# Antibody Fv variants against an ArsC family reductase

The target was an ArsC family reductase from Gammaproteobacteria.

Target sequence: MTVKIFGIKNCDTMKKAFKFFEQHNIDFEFHDYKKQGLSEALAQEFIAHIPLETLVNKRGTTWRKLDDAIKDRLSTDNAAALMIENTSVIKRPIVLNKGQYLVGFNLGDYEKEFC

Starting Fv, numbered sequentially along each chain: VH: EVQLVESGGGLVQPGGSLRLSCAASGFTINVYPMNWVRQAPGKGLEWVGEIKSVVRFGTTHYAESVKGRFTISRDDSKNSLYLQMNSLKTEDTAVYYCARIRKGGDGGSGGTPGRGPWGQGTTVTVSS VL: DIVMTQTPLSLSVTPGQPASISCKSSQSLVDDEGDTLLNWVLQKPGQSPQRLIYEASNRASGVPDRFSGSGSGTDFTLKISRVEAEDVGVYYCMQTKKLITFGQGTKLEIK

Structure prediction before any mutation:
């Protein structure tokens, strides 16, 4: 099964993940949120398999610019709408391999999964 | 398949009221901002107003020409959008469309297919 | 409100010839993330509007590649490389950066 990587192309952690896959000759499919968007089905898939605190990048500028009322009420019930509207809030990269999700770039984790 | 179907148009006298409905299928209506857009006979498209997604608390905004007279609402259990039109004027005569308008792309692998839906429109005629 | 100004308002084209439509916005349509929130919408006779181009230059799904969009900031162009009979209708530019506004429309006819 082909590895899937999700994110936004011009991001440092995305570039690190692409470089790792290319250097190790790992075939992958890239889902670019800017071109393809985020479907409700995919958003719910992420919410079901990735803890919300890991999935949403609360240290990024997209999150910090949100009104406090939105931040205070974030839950699994409304996270899909937030992510679909603001895909930049999703922690990058997300990598799916053989039913397992890796969130963010960590070289050690990637070496364990792929090497 | 993503689809929007408007209904409730008709003939009404100036000063009257009318309620339009928009039934959505193939997507969850409260996940996206939803819009009403109208087109007077022989004229261009004019935005009427919006209702924001659930994450934005369903906040509404209106064009100045309808502010205070029109109200947009949503019923999540029926997956439907509404436009309540009060104090109607002859200038409100138009075909009314509901639309899901997204900023970015919605096609390709894992994306939402299609060009973003517009309904077929419902005609409102305000005449003495 | 962001004012959108289209030129020309009417265009008559021989089949197989190119067409070009200009749209100018009163403000930059570039958002905080660097995306340009300009769309082109076609309304064919008797039909609902349909989106052709999003983010200035990207074709919506199912749109033929003879349609292309270009421009940045405040100046935008829609081009049809070879006009076909099915391209008849009214073309609108539409911005989604702020409260949605449309250009006046450009009616394309075949002569």
């Amino acid at each position: 099964m082909t590895v899937k990587i999700f994110g936004i192309k011009n991001c440092d952690t995305m570039k690190k993940a692409f470089k790792f896959f290319e250097q190790h000759n790992i075939d992958f499919e890239f889902h670019d949120y800017k071109k393809q968007g985020l479907s409700e089905a995919l958003a719910q898939e992420f919410i079901a398999h990735i803890p919300l605190e890991t999935l949403v990048n609360k240290r990024g500028t997209t999150w910090r610019k949100l009104d406090d009322a939105i931040k205070d009420r974030l839950s699994t019930d409304n996270a899909a709408a937030l992510m679909i509207e603001n895909t930049s809030v999703i922690k990058r990269p997300i990598v799916l391999n053989k039913g397992q999700y890796l969130v963010g770039f960590n070289l050690g984790d990637y070496e364990k999964e792929f090497c | 398949e993503v689809q929007l179907v408007e209904s409730g148009g008709g003939l009404v006298q100036p000063g009257g009221s009318l309620r339009l409905s928009c039934a959505a299928s193939g997507f969850t209506i409260n996940v996206y901002p939803m819009n009403w857009v109208r087109q007077a006979p022989g004229k261009g498209l004019e935005w009427v107003g919006e209702i924001k997604s659930v994450v934005r608390f369903g906040t509404t905004h209106y064009a100045e020409s309808v502010k205070g007279r029109f109200t947009i609402s949503r019923d999540d259990s029926k997956n439907s959008l509404y436009l309540q039109m009060n104090s109607l004027k002859t200038e409100d005569t138009a075909v009314y469309y509901c639309a899901r308008i997204r900023k970015g792309g919605d096609g390709g692998s894992g994306g939402t297919p299609g060009r973003g839906p517009w309904g077929q429109g419902t005609t409102v005629t305000v005449s003495s | 409100d962001i004012v959108m100004t289209q030129t020309p308002l009417s265009l008559s084209v021989t089949p197989g010839q190119p067409a070009s439509i200009s749209c100018k916005s009163s403000q930059s349509l570039v958002d905080d993330e660097g995306d340009t929130l300009l769309n082109w919408v076609l309304q064919k006779p008797g039909q609902s509007p349909q989106r052709l181009i999003y983010e200035a230059s990207n074709r919506a799904s199912g749109v033929p590649d003879r349609f292309s969009g270009s421009g940045s900031g405040t100046d935008f162009t829609l081009k049809i490389s070879r006009v076909e009979a099915e391209d008849v209708g009214v073309y609108y530019c539409m911005q989604t950066k702020k409260l949605i506004t449309f250009g006046q429309g450009t009616k394309l006819e075949i002569k």

All structures and binding effects were predictions from modelled interfaces, and none was measured.

## 1. VL position 32

Replacing D with E at position 32 of VL, in CDR-L1, left predicted affinity about the same. D32 formed a salt bridge with target K65, and the longer E32 kept it while also resting against the lysine. Either acid apparently reached the charge well enough, and the starting design remained the current lead.

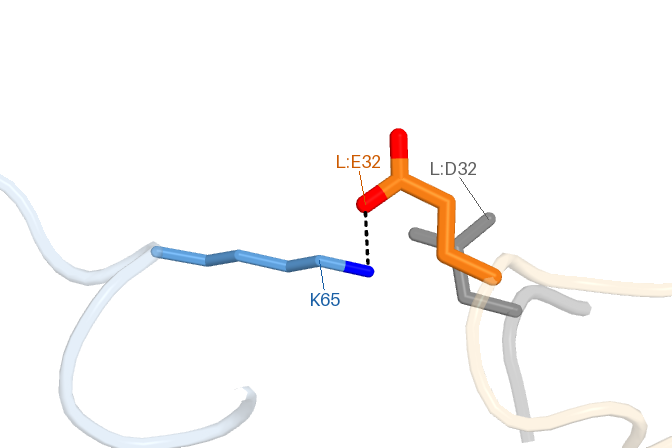
VL D to E at position 32 beside target K65, with the old side chain in gray, the new one in orange and the target in blue. These views use one predicted model apiece and draw its polar contacts as dashes; the discussion ignores those that don't recur across predictions.

## 2. VH position 109

The replacement S to R at position 109 of VH, in CDR-H3, was not expected to alter affinity appreciably. S109 had only grazed target Q36, and the arginine found no stable partner despite its reach. A backbone hydrogen bond appeared between VH G107 and target Q36, without evident benefit. The variant was set aside.

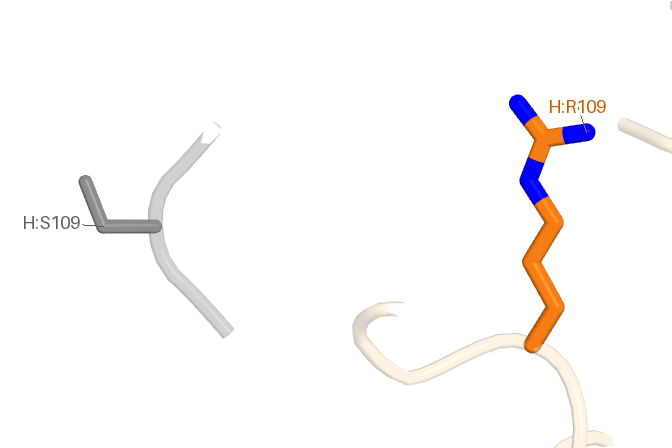
VH S to R at position 109, with the old binder laid onto the new pose and no target residue near enough to draw.

## 3. VH position 56

Changing R to Y at position 56 of VH, in CDR-H2, was predicted to improve binding. R56 had lain against target I70 and E85, forming a salt bridge with the latter. Y56 kept that packing, gave up the salt bridge and hydrogen-bonded to target N86. Elsewhere, VH P33 settled against target E85, while VH V31 lost contact with target E40.

A ring tipped with a hydroxyl may have suited this partly nonpolar, partly polar patch better than a flexible, charged chain. This variant became the current lead.

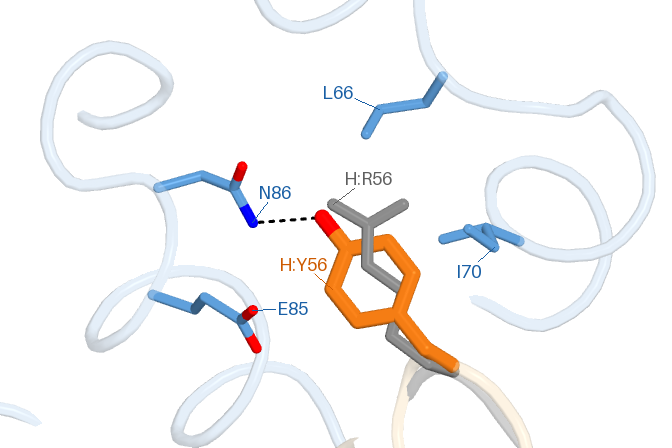
VH R to Y at position 56, with target L66, I70, E85 and N86.

## 4. VH positions 33 and 107

This variant combined two VH replacements, P to R at position 33 in CDR-H1 and G to L at position 107 in CDR-H3, and was about as likely to bind as the current lead, by the model. R33 formed a salt bridge with target E85, where the proline had simply packed. G107 had brushed target K35 and Q36, whereas L107 made no lasting contact.

The pose also shifted. VH V55 met target N78, and VH D106 met target K35 and took over the backbone hydrogen bond to target K34 from VH G105. VH S53 lost its hydrogen bond to target E85. Gains and losses may have cancelled, and neither replacement was kept.

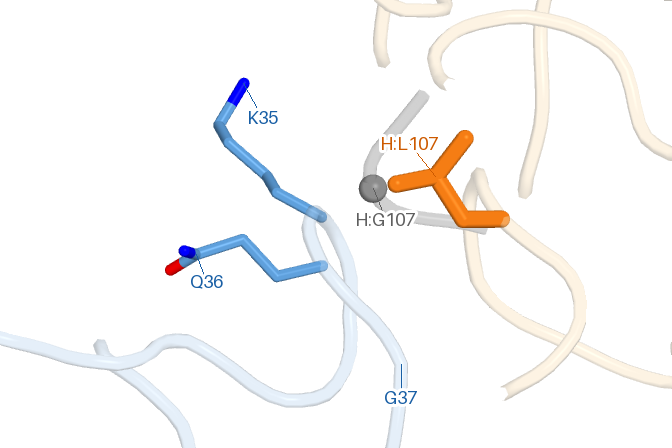
VH G to L at position 107, with target K35, Q36 and G37 and the old binder laid onto the new pose.

## 5. VL position 55

With E to W at position 55 of VL, in CDR-L2, predicted affinity was essentially unchanged. The glutamate had scarcely reached target K34, while the broad indole lay against it. However, hydrogen bonds from VH S53 to target E85 and from VH G105 to target K34 disappeared, possibly offsetting the added packing. The current lead kept E55.

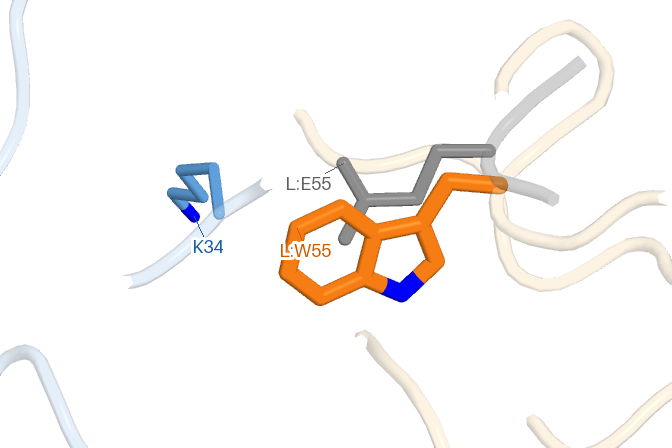
VL E to W at position 55, with target K34.

## 6. VH position 105

The replacement G to A at position 105 of VH, in CDR-H3, was expected to enhance affinity. The glycine had made a backbone hydrogen bond with target K34, and the alanine instead nestled against target K35 and Q36. VH V31 regained contact with target E40, VH Y32 hydrogen-bonded to that same glutamate, and VH V55 reached target N78. The hydrogen bond from VH S53 to target E85 and the salt bridge from VL D32 to target K65 were lost.

The methyl group plausibly filled a small space and restrained the loop. A105 joined Y56 in the current lead.

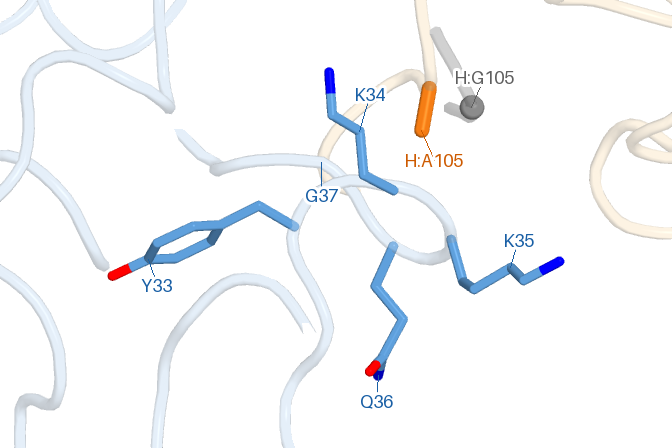
VH G to A at position 105, with target Y33, K34, K35, Q36 and G37.

## 7. VH position 31

Exchanging V for Y at position 31 of VH, in CDR-H1, had little predicted effect on binding. The tyrosine preserved the valine's contacts with target E40 and A81, extended to A80 and I84, and hydrogen-bonded to Q44. VH S53 also recovered its bond to target E85.

In exchange, VH P33 and V55 parted from target E85 and N78, respectively, and VH G107 lost a backbone hydrogen bond with target S39. The larger ring seemed mainly to redistribute contacts, and it was not adopted.

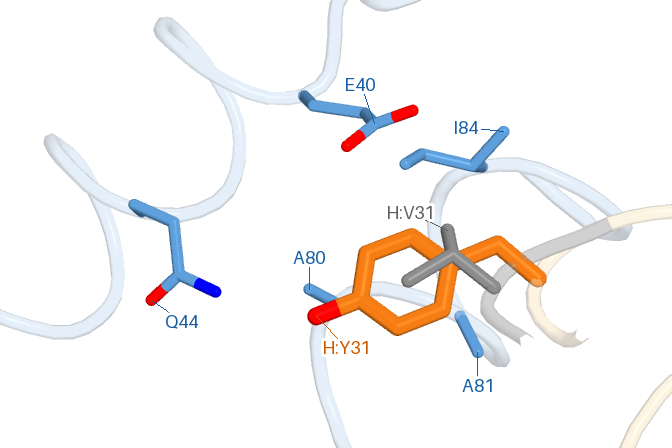
VH V to Y at position 31, with target E40, Q44, A80, A81 and I84.

## 8. VH position 54 and VL position 96

Together, V to I at position 54 of VH (CDR-H2) and T to L at position 96 of VL (CDR-L3) gave higher predicted affinity. V54 had only skimmed target N78 and A81, whereas the longer I54 packed against N78. VL position 96 had no persistent target contact before or after, and the backbone bond between VH G107 and target S39 was lost.

Closer packing at VH position 54 was a plausible cause, but an indirect effect of VL L96 could not be excluded because neither was tried alone. Both passed into the current lead.

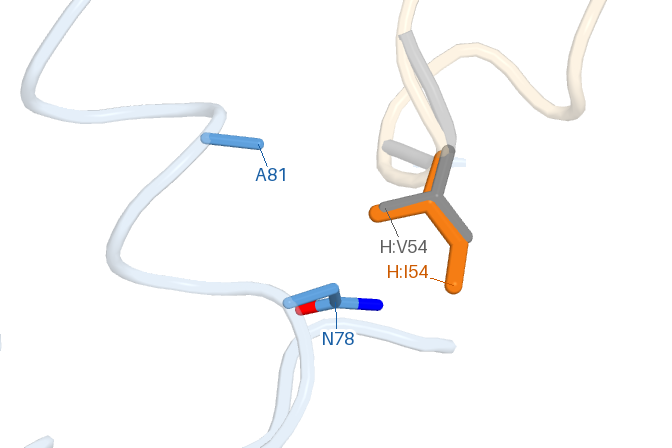
VH V to I at position 54, with target N78 and A81.

## 9. VH position 102

After R to T at position 102 of VH, in CDR-H3, predicted affinity stayed roughly level. R102 had hydrogen-bonded to the backbone of target I84, while the short threonine held no consistent contact. VH Y32 also lost its hydrogen bond to target E40, and VL D32 its packing against target K65. The contacts did not explain why these losses cost so little. R102 was retained.

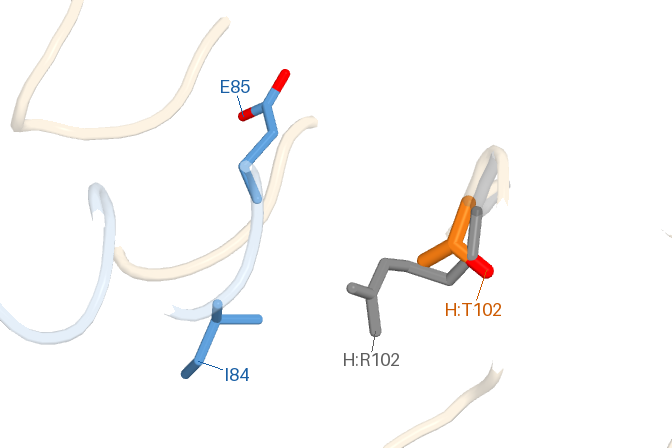
VH R to T at position 102, with target I84 and E85.

## 10. VH position 105

Changing A to L at position 105 of VH, in CDR-H3, made the Fv less likely to bind, by the model. The alanine's packing against target K35 and Q36 gave way to glancing contacts with target Y33 and G37. VL Y54 also lost its hydrogen bonds to the backbone of target K34 and K35.

Since alanine outperformed both glycine and leucine, the site probably had room for a methyl group but not a bulky branched chain. The current lead kept A105.

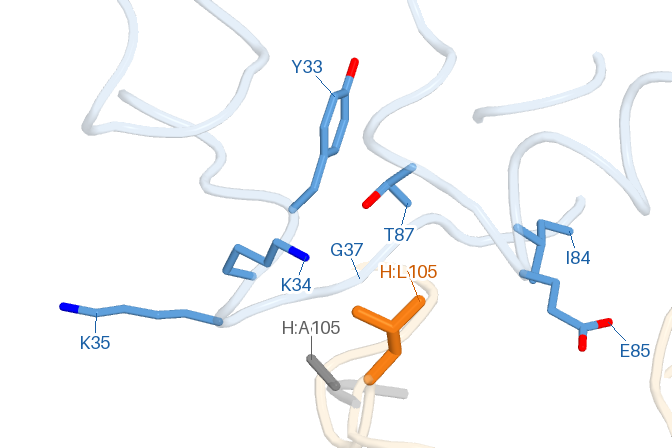
VH A to L at position 105, with target Y33, K34, K35, G37, I84, E85 and T87.

## 11. VH position 32 and VL position 54

Pairing Y to G at position 32 of VH (CDR-H1) with Y to E at position 54 of VL (framework) was predicted to impair binding severely. VH Y32 had hydrogen-bonded to target E40 and lain against E40 and I84, but the glycine merely grazed target E85. VL Y54 had bonded to the backbone of target K34 and K35, whereas the glutamate found no regular partner.

VH P33 and V55 also lost their respective contacts with target E85 and N78. New packing of VH V31 against target I84 and a bond from VH S53 to target E85 did not compensate. The loss of either tyrosine, or both, could have been responsible, and the variant was dropped.

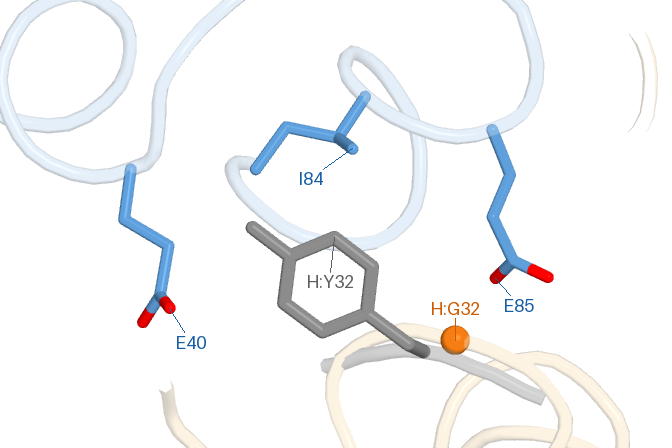
VH Y to G at position 32, with target E40, I84 and E85.

## 12. VH position 31 and VL position 55

A variant with V to L at position 31 of VH (CDR-H1) and E to R at position 55 of VL (CDR-L2) was expected to bind much like the current lead. L31 added target A80 to the valine's contacts with E40 and A81. R55 hydrogen-bonded to the backbone of target K34, a residue the glutamate had hardly touched. As in variants 5 and 7, these positions appeared tolerant of change. Neither replacement was carried forward.

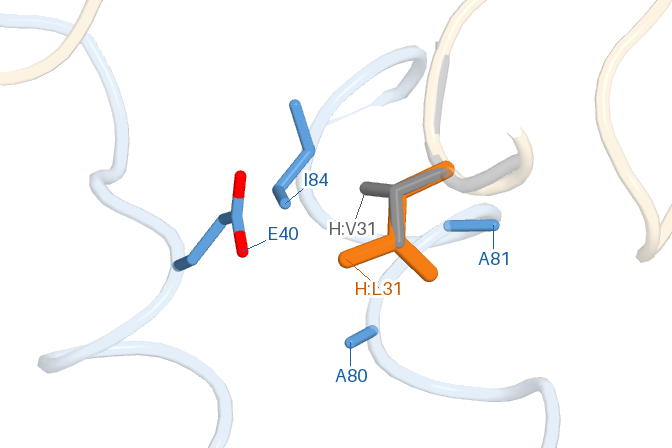
VH V to L at position 31, with target E40, A80, A81 and I84.

## 13. VH position 27 and VL position 55

With F to P at position 27 of VH (CDR-H1) and E to R at position 55 of VL (CDR-L2), predicted affinity was far lower. VH position 27 stayed in marginal contact with target E40, but VH T28 and Y32 lost hydrogen bonds to that glutamate, and Y32 no longer packed against it. VL R55 lay against target K34 and bonded to its backbone, bringing like charges close, while VL E33 gained a salt bridge with the same lysine.

Because R55 was tolerated in variant 12, distortion of CDR-H1 by the proline seemed the likelier cause. The proline was never tried alone, however, and charge repulsion may have contributed. The current lead was unchanged.

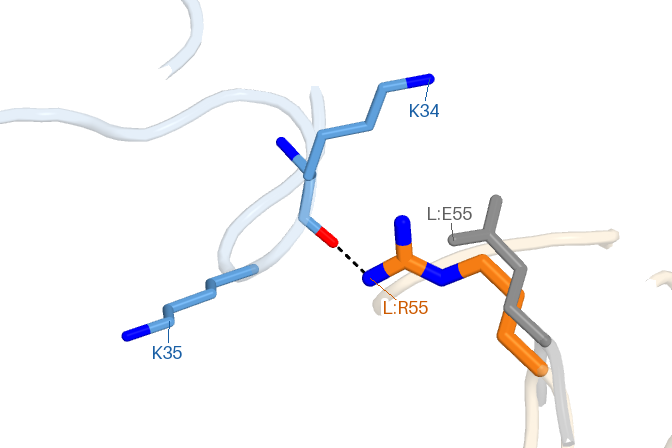
VL E to R at position 55, with target K34 and K35.

## 14. VL position 33

The replacement E to D at position 33 of VL, in CDR-L1, was predicted to leave binding about the same. E33 had hydrogen-bonded to target T62 and S88, and the shorter D33 instead formed a salt bridge with target K65. This looked like an even trade of polar partners, and E33 stayed.

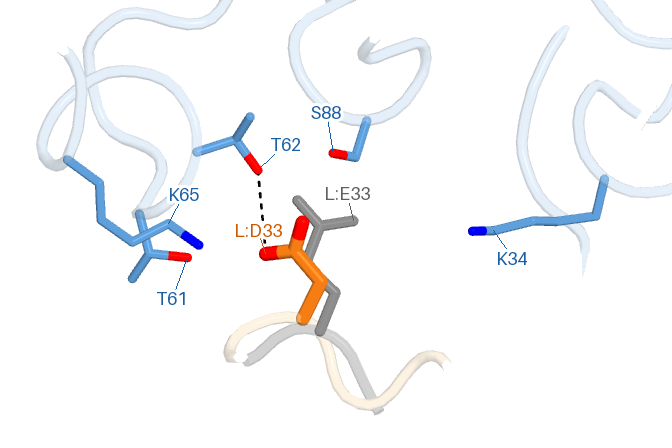
VL E to D at position 33, with target K34, T61, T62, K65 and S88.

## The final design and what the predictions favored

Variant 8 was the best overall, with far higher predicted affinity than the start. In VH it carried R to Y at position 56, G to A at position 105 and V to I at position 54, and in VL it carried T to L at position 96.

Final sequence: VH: EVQLVESGGGLVQPGGSLRLSCAASGFTINVYPMNWVRQAPGKGLEWVGEIKSIVYFGTTHYAESVKGRFTISRDDSKNSLYLQMNSLKTEDTAVYYCARIRKGADGGSGGTPGRGPWGQGTTVTVSS VL: DIVMTQTPLSLSVTPGQPASISCKSSQSLVDDEGDTLLNWVLQKPGQSPQRLIYEASNRASGVPDRFSGSGSGTDFTLKISRVEAEDVGVYYCMQLKKLITFGQGTKLEIK

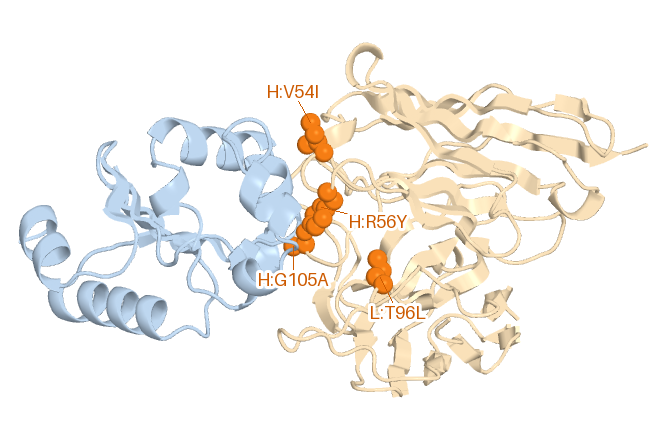
The whole final complex, with the target in pale blue, the binder in pale orange and side chains differing from the start as orange spheres.

The predictions favored a largely nonpolar CDR-H2, with VH I54, V55 and F57 covering target A69, I70, R73, N78, A81 and L82, although I54 was only assessed alongside VL L96. They preferred tyrosine to arginine at VH position 56, spanning target I70 and N86, and a small alanine at VH position 105 against target K35 and Q36.

Polar side chains completed the modelled interface. VH T28 and Y32 hydrogen-bonded to target E40, VL Y54 bonded to the backbone of target K34 and K35, and acidic VL D32 and D35 paired with target K65 and K34, respectively. Larger side chains at VH position 31 or VL position 55 brought no predicted gain. The predictions disfavored bulk at VH position 105, removing VH Y32 and VL Y54 together, and proline at VH position 27 combined with arginine at VL position 55.